Side-chain substitutions in a minibinder against RsfS

The target is the ribosomal silencing factor RsfS from an Acidobacteriota bacterium.

Target sequence: MKMDTLKLALKSADDKKAHDCVALDISGIASFASRFLIVTGDSSRQNQAIADEIEKTLAGAGVRPEHVEGYRNAEWILLDYGDLVVHIFSRTARTYYDLERLWRDGRRLDVERLLADPAPGAAGQGARTAGGSGRKSAPGQG

Starting binder sequence: MSKLEQLIEEAEKALSNMGSEDAAEALRYLLEDLVDYAKKESMDPEEEKEIEKQLEYIKAKLKKQ

Structure prediction before any mutation:
Amino acid sequence: MKMDTLKLALKSADDKKAHDCVALDISGIASFASRFLIVTGDSSRQNQAIADEIEKTLAGAGVRPEHVEGYRNAEWILLDYGDLVVHIFSRTARTYYDLERLWRDGRRLDVERLLADPAPGAAGQGARTAGGSGRKSAPGQG
Amino acid sequence: MSKLEQLIEEAEKALSNMGSEDAAEALRYLLEDLVDYAKKESMDPEEEKEIEKQLEYIKAKLKKQ
């Protein structure tokens, strides 16, 4: 489920055209989180849209942020989900704070693979396994 | 006092001086969270060095404002 949260957040950011997406596994060196997701938007409005989409998607999966910081100014929005912290930067803030340099000893996760392998908690898993051969569903009561 | 204890004290002083207008809200939050973590009762030496590195970096970003 923890990887599913990261995958959902990354997918949401990608859907809103975030770029320079970096996912770090920092559980071996981290102090207060297991994963960072760091993304960049081109404007304050886009950064807010990225944050909104992440919150919407994760709320649909039953996950809510513990804290949200910087949303109004949107040069750097922080979404704290506990084990996952999402950082949404403007280009200027991304370059100045350079968080991924500080945690570069963490393991970089393959963002392309994460995007290609969507979260497994979604619908369809059991149905596909059931095979779909003429088997009737329950009588439909209730 | 240890290097970690010095860094924690410097971070706490920086936090008290930041005010709402001096730094990004996210930076303040991150530094507060790191300080809270660093003040745990026990931490192995490898973790301690990582926390020290993190505190030094974030404080440096505050000073260059």
């Amino acid at each position: 489920m923890k990887m599913d949260t990261l995958k959902l957040a990354l997918k949401s950011a990608d859907d809103k055209k975030a770029h320079d997406c970096v996912a770090l596994d920092i559980s071996g060196i981290a102090s207060f989180a297991s994963r960072f997701l760091i993304v960049t938007g081109d404007s304050s409005r886009q950064n807010q849209a990225i944050a909104d989409e992440i919150e919407k998607t994760l709320a649909g999966a039953g996950v809510r942020p513990e804290h949200v910081e910087g949303y109004r100014n949107a040069e750097w929005i922080l979404l704290d989900y506990g084990d996952l912290v999402v950082h949404i930067f403007s280009r200027t803030a991304r370059t100045y704070y350079d968080l991924e340099r500080l945690w570069r000893d963490g393991r970089r996760l393959d963002v392309e693979r994460l995007l290609a392998d969507p979260a497994p908690g979604a619908a369809g898993q059991g149905a596909r396994t059931a095979g779909g051969s003429g088997r009737k569903s329950a009588p439909g009561q209730g | 006092m240890s290097k970690l204890e010095q860094l924690i004290e410097e971070a706490e002083k920086a936090l008290s001086n930041m005010g709402s207008e001096d730094a990004a809200e996210a930076l303040r939050y991150l530094l507060e969270d790191l300080v809270d973590y660093a003040k745990k009762e026990s931490m192995d030496p490898e973790e301690e060095k990582e926390i020290e590195k993190q505190l030094e970096y974030i404080k440096a970003k505050l000073k260059k404002q």

All structures and effects on binding described here are computed, and none has been tested by experiment.

1. Put simply, Y29T with L30Q is predicted to make the binder stick much less tightly. In the starting design, these helix 2 residues both meet the target: Tyr29 lies against its His67, Glu69 and Leu78 and hydrogen-bonds to its Asp80, while Leu30 touches its Phe32 and Trp76. The variant cannot be placed reliably. Lost nonpolar contact is a likely cause, though the pair does not separate the two effects.

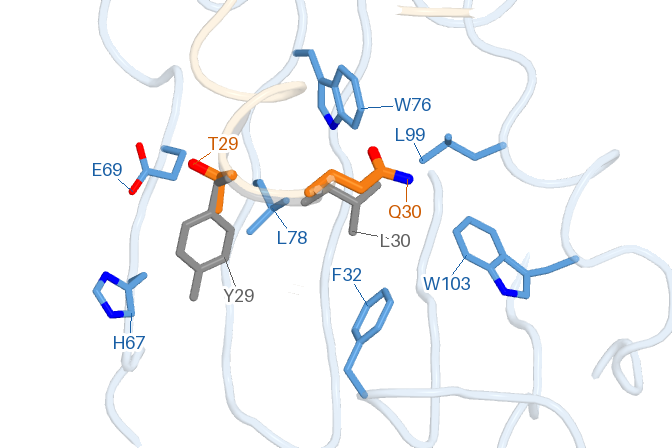
Y29T and L30Q overlaid on the earlier pose near target Phe32, His67, Trp76 and Leu78, with old side chains gray, new ones orange and target residues blue. These views use one predicted model apiece and draw its polar contacts as dashes; the text goes by what most predictions agree on, which may be fewer bonds.

2. In this model, Y29D appears to leave the binder far worse at binding, with no dependable pose. Aspartate lacks the ring that covers the target's strands, and it would bring negative charge near target Glu69 and Asp80. Both changes probably count against it.

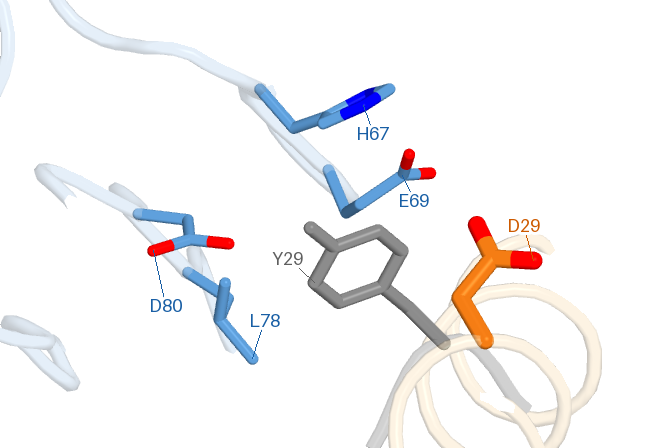
Y29D overlaid on the earlier pose, with target His67, Glu69, Leu78 and Asp80.

3. Consider L27R. Relative to the working design, still the starting sequence, predicted affinity falls sharply. Binder Leu27 rests against target Trp76 and Tyr97, whereas the arginine variant has no well-defined position. This aromatic patch seems poorly suited to a long, charged side chain.

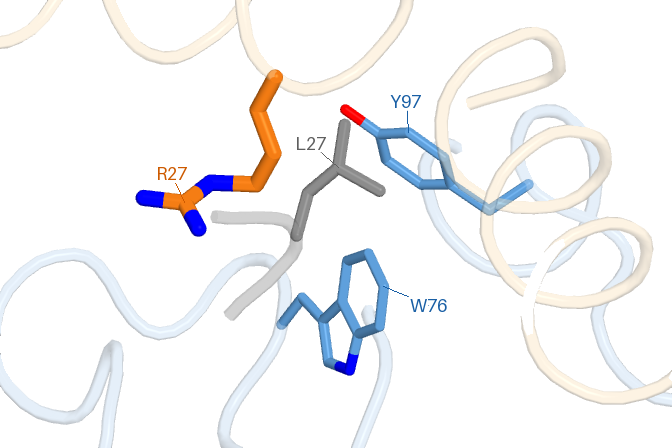
L27R overlaid on the earlier pose, with target Trp76 and Tyr97.

4. Y57E, in helix 3, is expected to loosen the binder's hold. Its Tyr57 hydrogen-bonds to the backbone of target Tyr97 and Asp98 and leans on target Leu102. The variant's placement is uncertain, but glutamate presumably cannot supply the same combination of reach, hydrogen-bond donor and nonpolar surface.

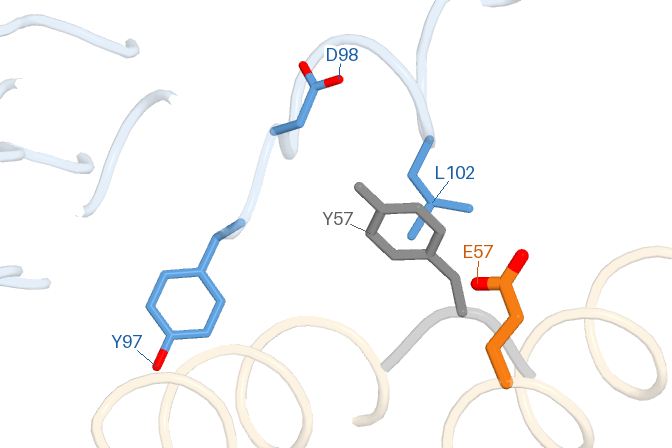
Y57E overlaid on the earlier pose, with target Tyr97, Asp98 and Leu102.

5. As modeled, L34Q leaves a much poorer binder. Leu34, on binder helix 2, contacts target Phe32, and with glutamine no trustworthy complex emerges. Since the two side chains are similar in size, polarity beside the phenyl ring is the likelier difficulty.

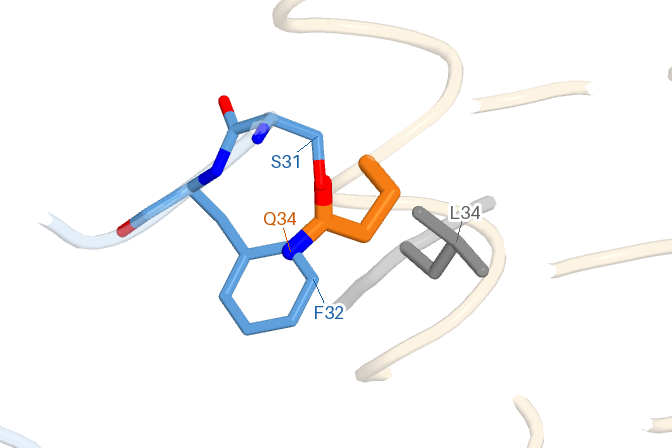
L34Q overlaid on the earlier pose, with target Ser31 and Phe32.

6. Consider A26P. Predicted affinity rises, and the substitution enters the working design. Ala26, early in binder helix 2, touches target Trp76 and Leu78; proline keeps both and adds target Glu69 and Gly70. Binder Leu30 also gains target Leu78 and His87. Proline often disrupts helices but is better tolerated near their beginnings, and here its ring seems to fill space that alanine leaves open.

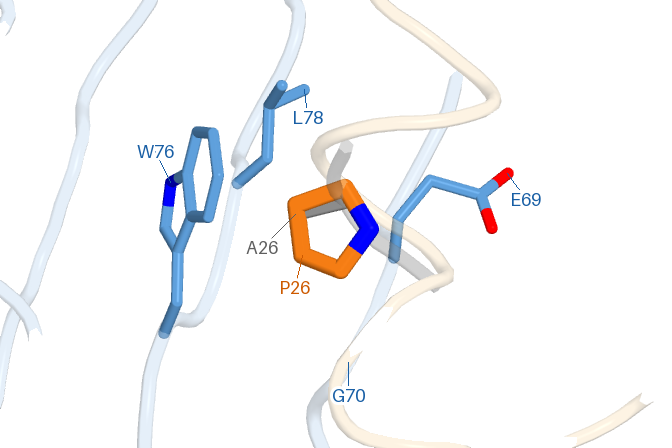
A26P with target Glu69, Gly70, Trp76 and Leu78.

7. Put simply, K64I is predicted to leave the binder sticking about as before, and it is not retained. Lys64, in a binder loop, touches target Tyr96, while isoleucine finds no lasting partner. Binder Tyr57 also loses its hydrogen bond to the backbone of target Asp98. Neither interaction appears decisive.

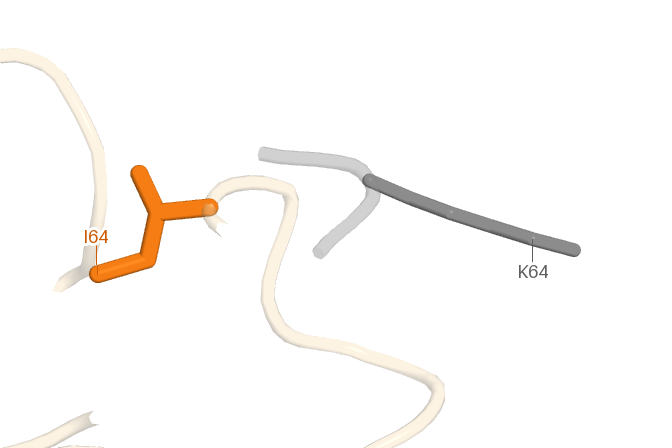
K64I, with the old binder overlaid on the new pose and no target residue near enough to draw.

8. In this model, E25A with D33Q appears to make the binder far better at binding, and both are carried forward. On binder helix 2, Glu25 sits near target Glu69 and Asp33 near target Asp80, each pairing two negative charges. Ala25 gives up a hydrogen bond to the backbone of target Gly70 and only grazes the surface, Gln33 keeps the contact with target Phe32, and binder Leu30 gains target Leu99. Relief of repulsion is a plausible explanation, although the share due to each substitution is unknown.

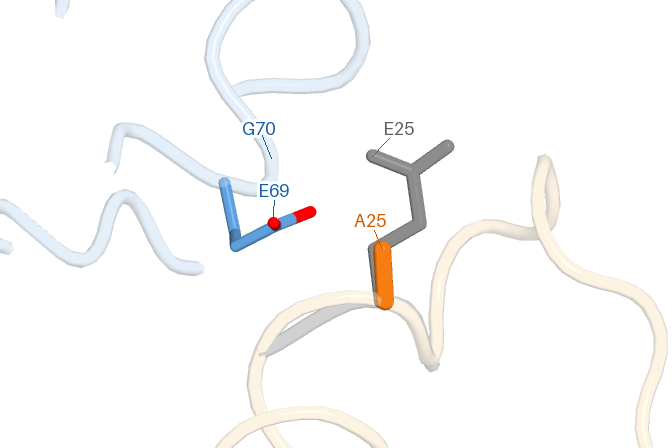
E25A with target Glu69 and Gly70.

9. Consider E50K with I51S, both in helix 3. Computed affinity is essentially unchanged, and neither is kept. Binder Lys50 still touches target Ile29 and removes a like-charge pairing with target Asp105, but Ser51 loses isoleucine's contact with target Ala30. Several helix 2 contacts also rearrange. The effects may cancel, or both may be small.

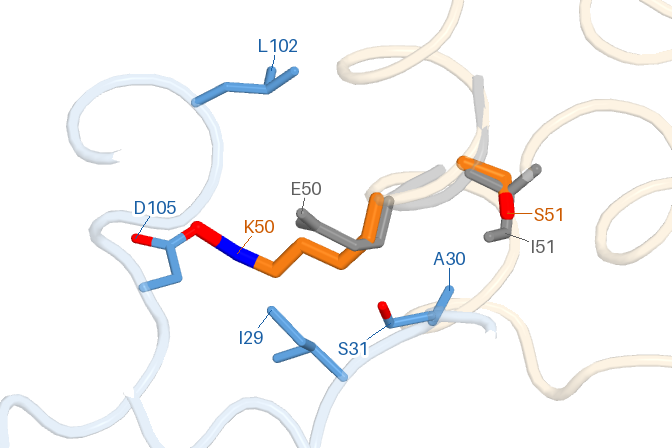
E50K and I51S with target Ile29, Ala30, Ser31, Leu102 and Asp105.

10. I58E is predicted to make the binder hold far less tightly. Ile58, on binder helix 3, sits against target Leu102, whereas glutamate only brushes that residue and the neighboring Trp103. The cost of bringing a carboxylate up to a nonpolar surface may explain why so modest a contact matters so much.

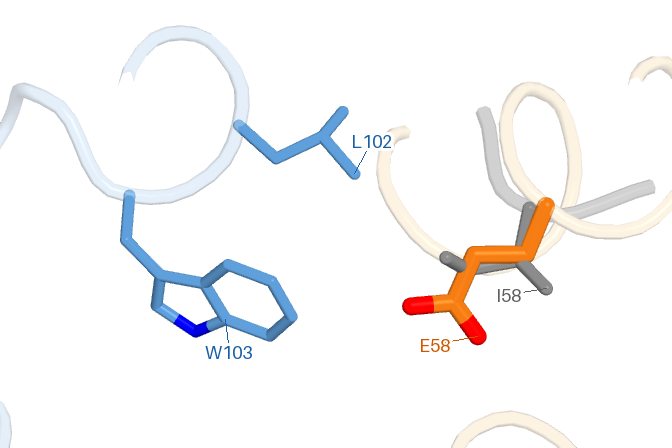
I58E with target Leu102 and Trp103.

11. In the model, A25F with Y37R leaves binding much weaker. Tyr37, on binder helix 2, covers target Ala30, Ser31 and Phe32, of which arginine retains only Ser31. Binder Phe25 scarcely reaches target Glu69. Binder Ile58 and Lys61 also lose target Leu102 and Tyr97, respectively. Reduced coverage of the target loop may contribute, but neither substitution is tested alone.

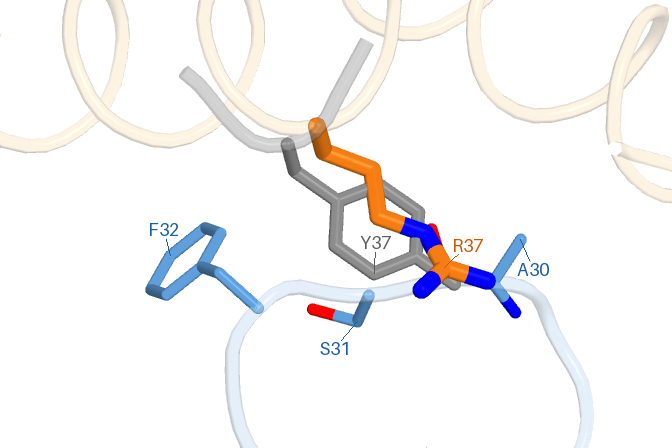
Y37R with target Ala30, Ser31 and Phe32.

12. Consider L30G. Against the working design, predicted affinity drops steeply. Binder Leu30 touches target Phe32, Trp76, Leu78, His87 and Leu99, and glycine maintains none of these contacts. The binder shifts, its Pro26 leaving target Glu69, Gly70 and Leu78 and meeting Tyr97. The leucine seems to anchor the pose, and glycine may also destabilize the helix.

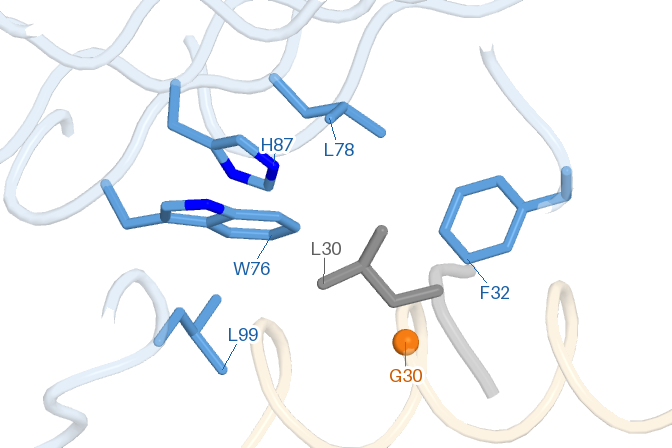
L30G with target Phe32, Trp76, Leu78, His87 and Leu99.

13. Put simply, P26A is expected to make the binder stick less tightly. The restored alanine keeps target Trp76 and Leu78 but loses Glu69 and Gly70. This reversal of variant 6 suggests that proline's wider contact remains useful after binder positions 25 and 33 have lost their charges.

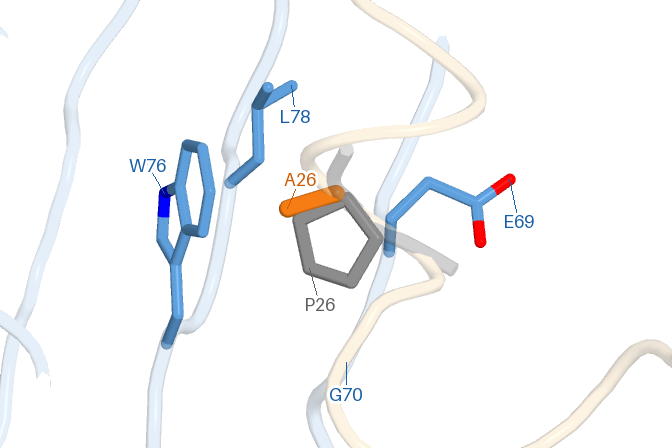
P26A with target Glu69, Gly70, Trp76 and Leu78.

14. In this model, Q54W appears to weaken binding. Gln54, on binder helix 3, hydrogen-bonds to the backbone of target Ala30 while lying against target Leu102 and Trp103. Tryptophan keeps the latter two and reaches target Phe36, but the hydrogen bond disappears, and binder Ile51 and Ile58 lose target Ala30 and Leu102, respectively. The added bulk apparently does not repay these losses.

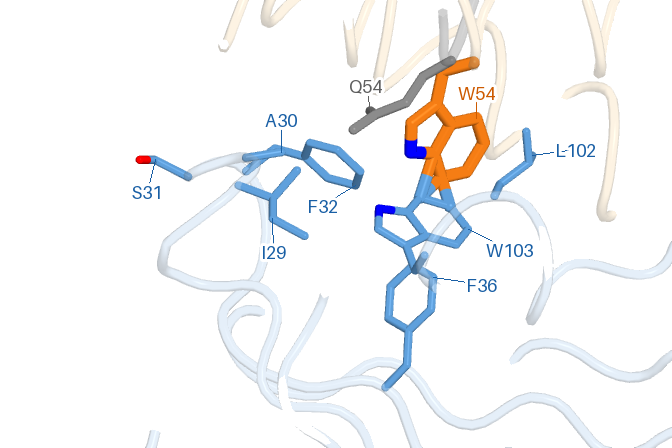
Q54W with target Ala30, Phe36, Leu102, Trp103 and their neighbors.

15. Consider Q54I. Predicted affinity is lowered. Isoleucine preserves contact with target Leu102 and Trp103, and binder Leu34 gains that tryptophan. As in variant 14, however, the hydrogen bond to target Ala30 is gone and binder Ile58 parts from target Leu102. These shared losses suggest that glutamine's polar tip and fit matter more than added hydrophobicity.

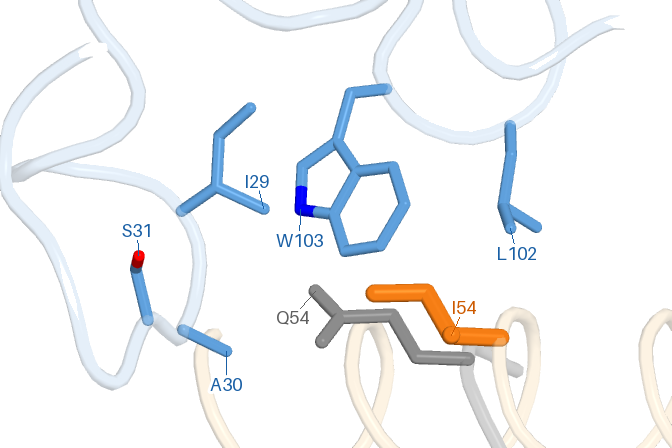
Q54I with target Ile29, Ala30, Ser31, Leu102 and Trp103.

16. L34Y is predicted to loosen the binder's grip. Tyrosine keeps leucine's contact with target Phe32 and adds both packing and hydrogen bonds with target Ser31 and Trp103, so the contacts alone do not explain the result. Together with L34Q, it suggests a preference for a moderately sized, wholly nonpolar side chain.

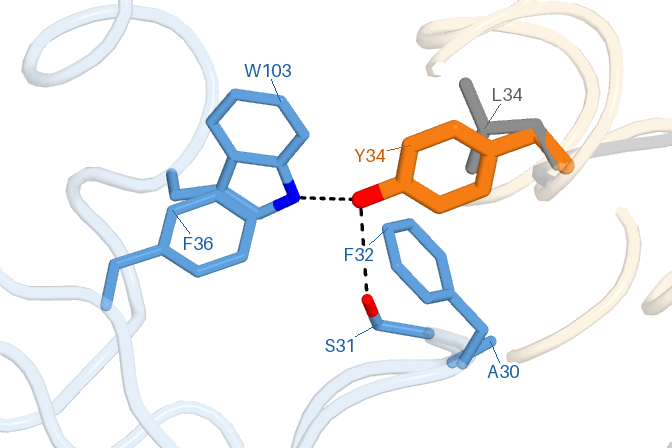
L34Y with target Ala30, Ser31, Phe32, Phe36 and Trp103.

17. In this model, L27I appears to leave the binder better at binding, and it is adopted. Both isomers rest on target Trp76 and Tyr97. Binder Ala23 now meets target Asn73, while binder Leu30 exchanges target Leu78 and His87 for Trp103. The different branching may seat the helix more favorably, though no single contact clearly accounts for the gain.

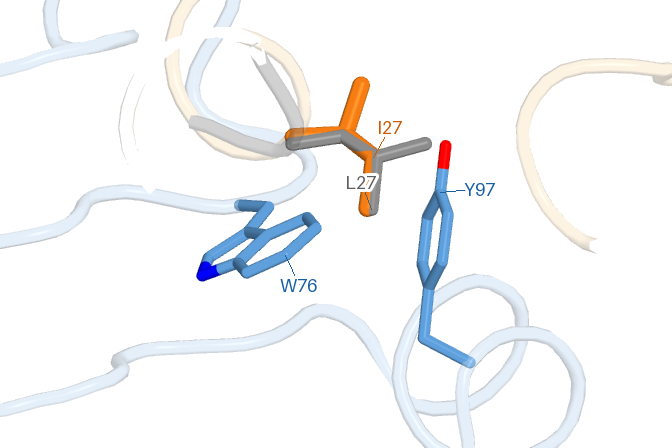
L27I with target Trp76 and Tyr97.

The best design overall is variant 17, which carries E25A, A26P, L27I and D33Q. Its interface is modeled with confidence, and it is predicted to bind far better than the starting design.

Final binder sequence: MSKLEQLIEEAEKALSNMGSEDAAAPIRYLLEQLVDYAKKESMDPEEEKEIEKQLEYIKAKLKKQ

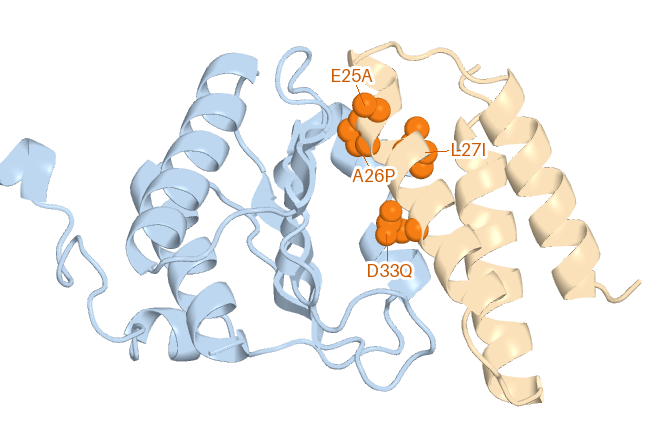
The final complex, with the target pale blue, the binder pale orange and the side chains that differ from the start as orange spheres.

The predictions favor a binder whose helix 2 fits nonpolar side chains closely against target Phe32, Trp76, Leu78 and Tyr97: proline at 26, isoleucine at 27, and leucine at 30 and 34. Binder Tyr29 adds a ring and a hydrogen bond, and Tyr37 is probably worth keeping, although it is changed only as part of a pair. Near target Glu69 and Asp80, the neutral combination of binder Ala25 and Gln33 is preferred to two acids. On binder helix 3, the predictions favor Gln54 and Tyr57, which combine packing with hydrogen bonds to the target backbone, and nonpolar Ile58, while positions 50, 51 and 64 appear more tolerant. They argue against arginine at 27, acids at 29, 57 or 58, removing the side chain at 30, polar groups at 34, and trading the hydrogen bond at 54 for hydrophobic bulk.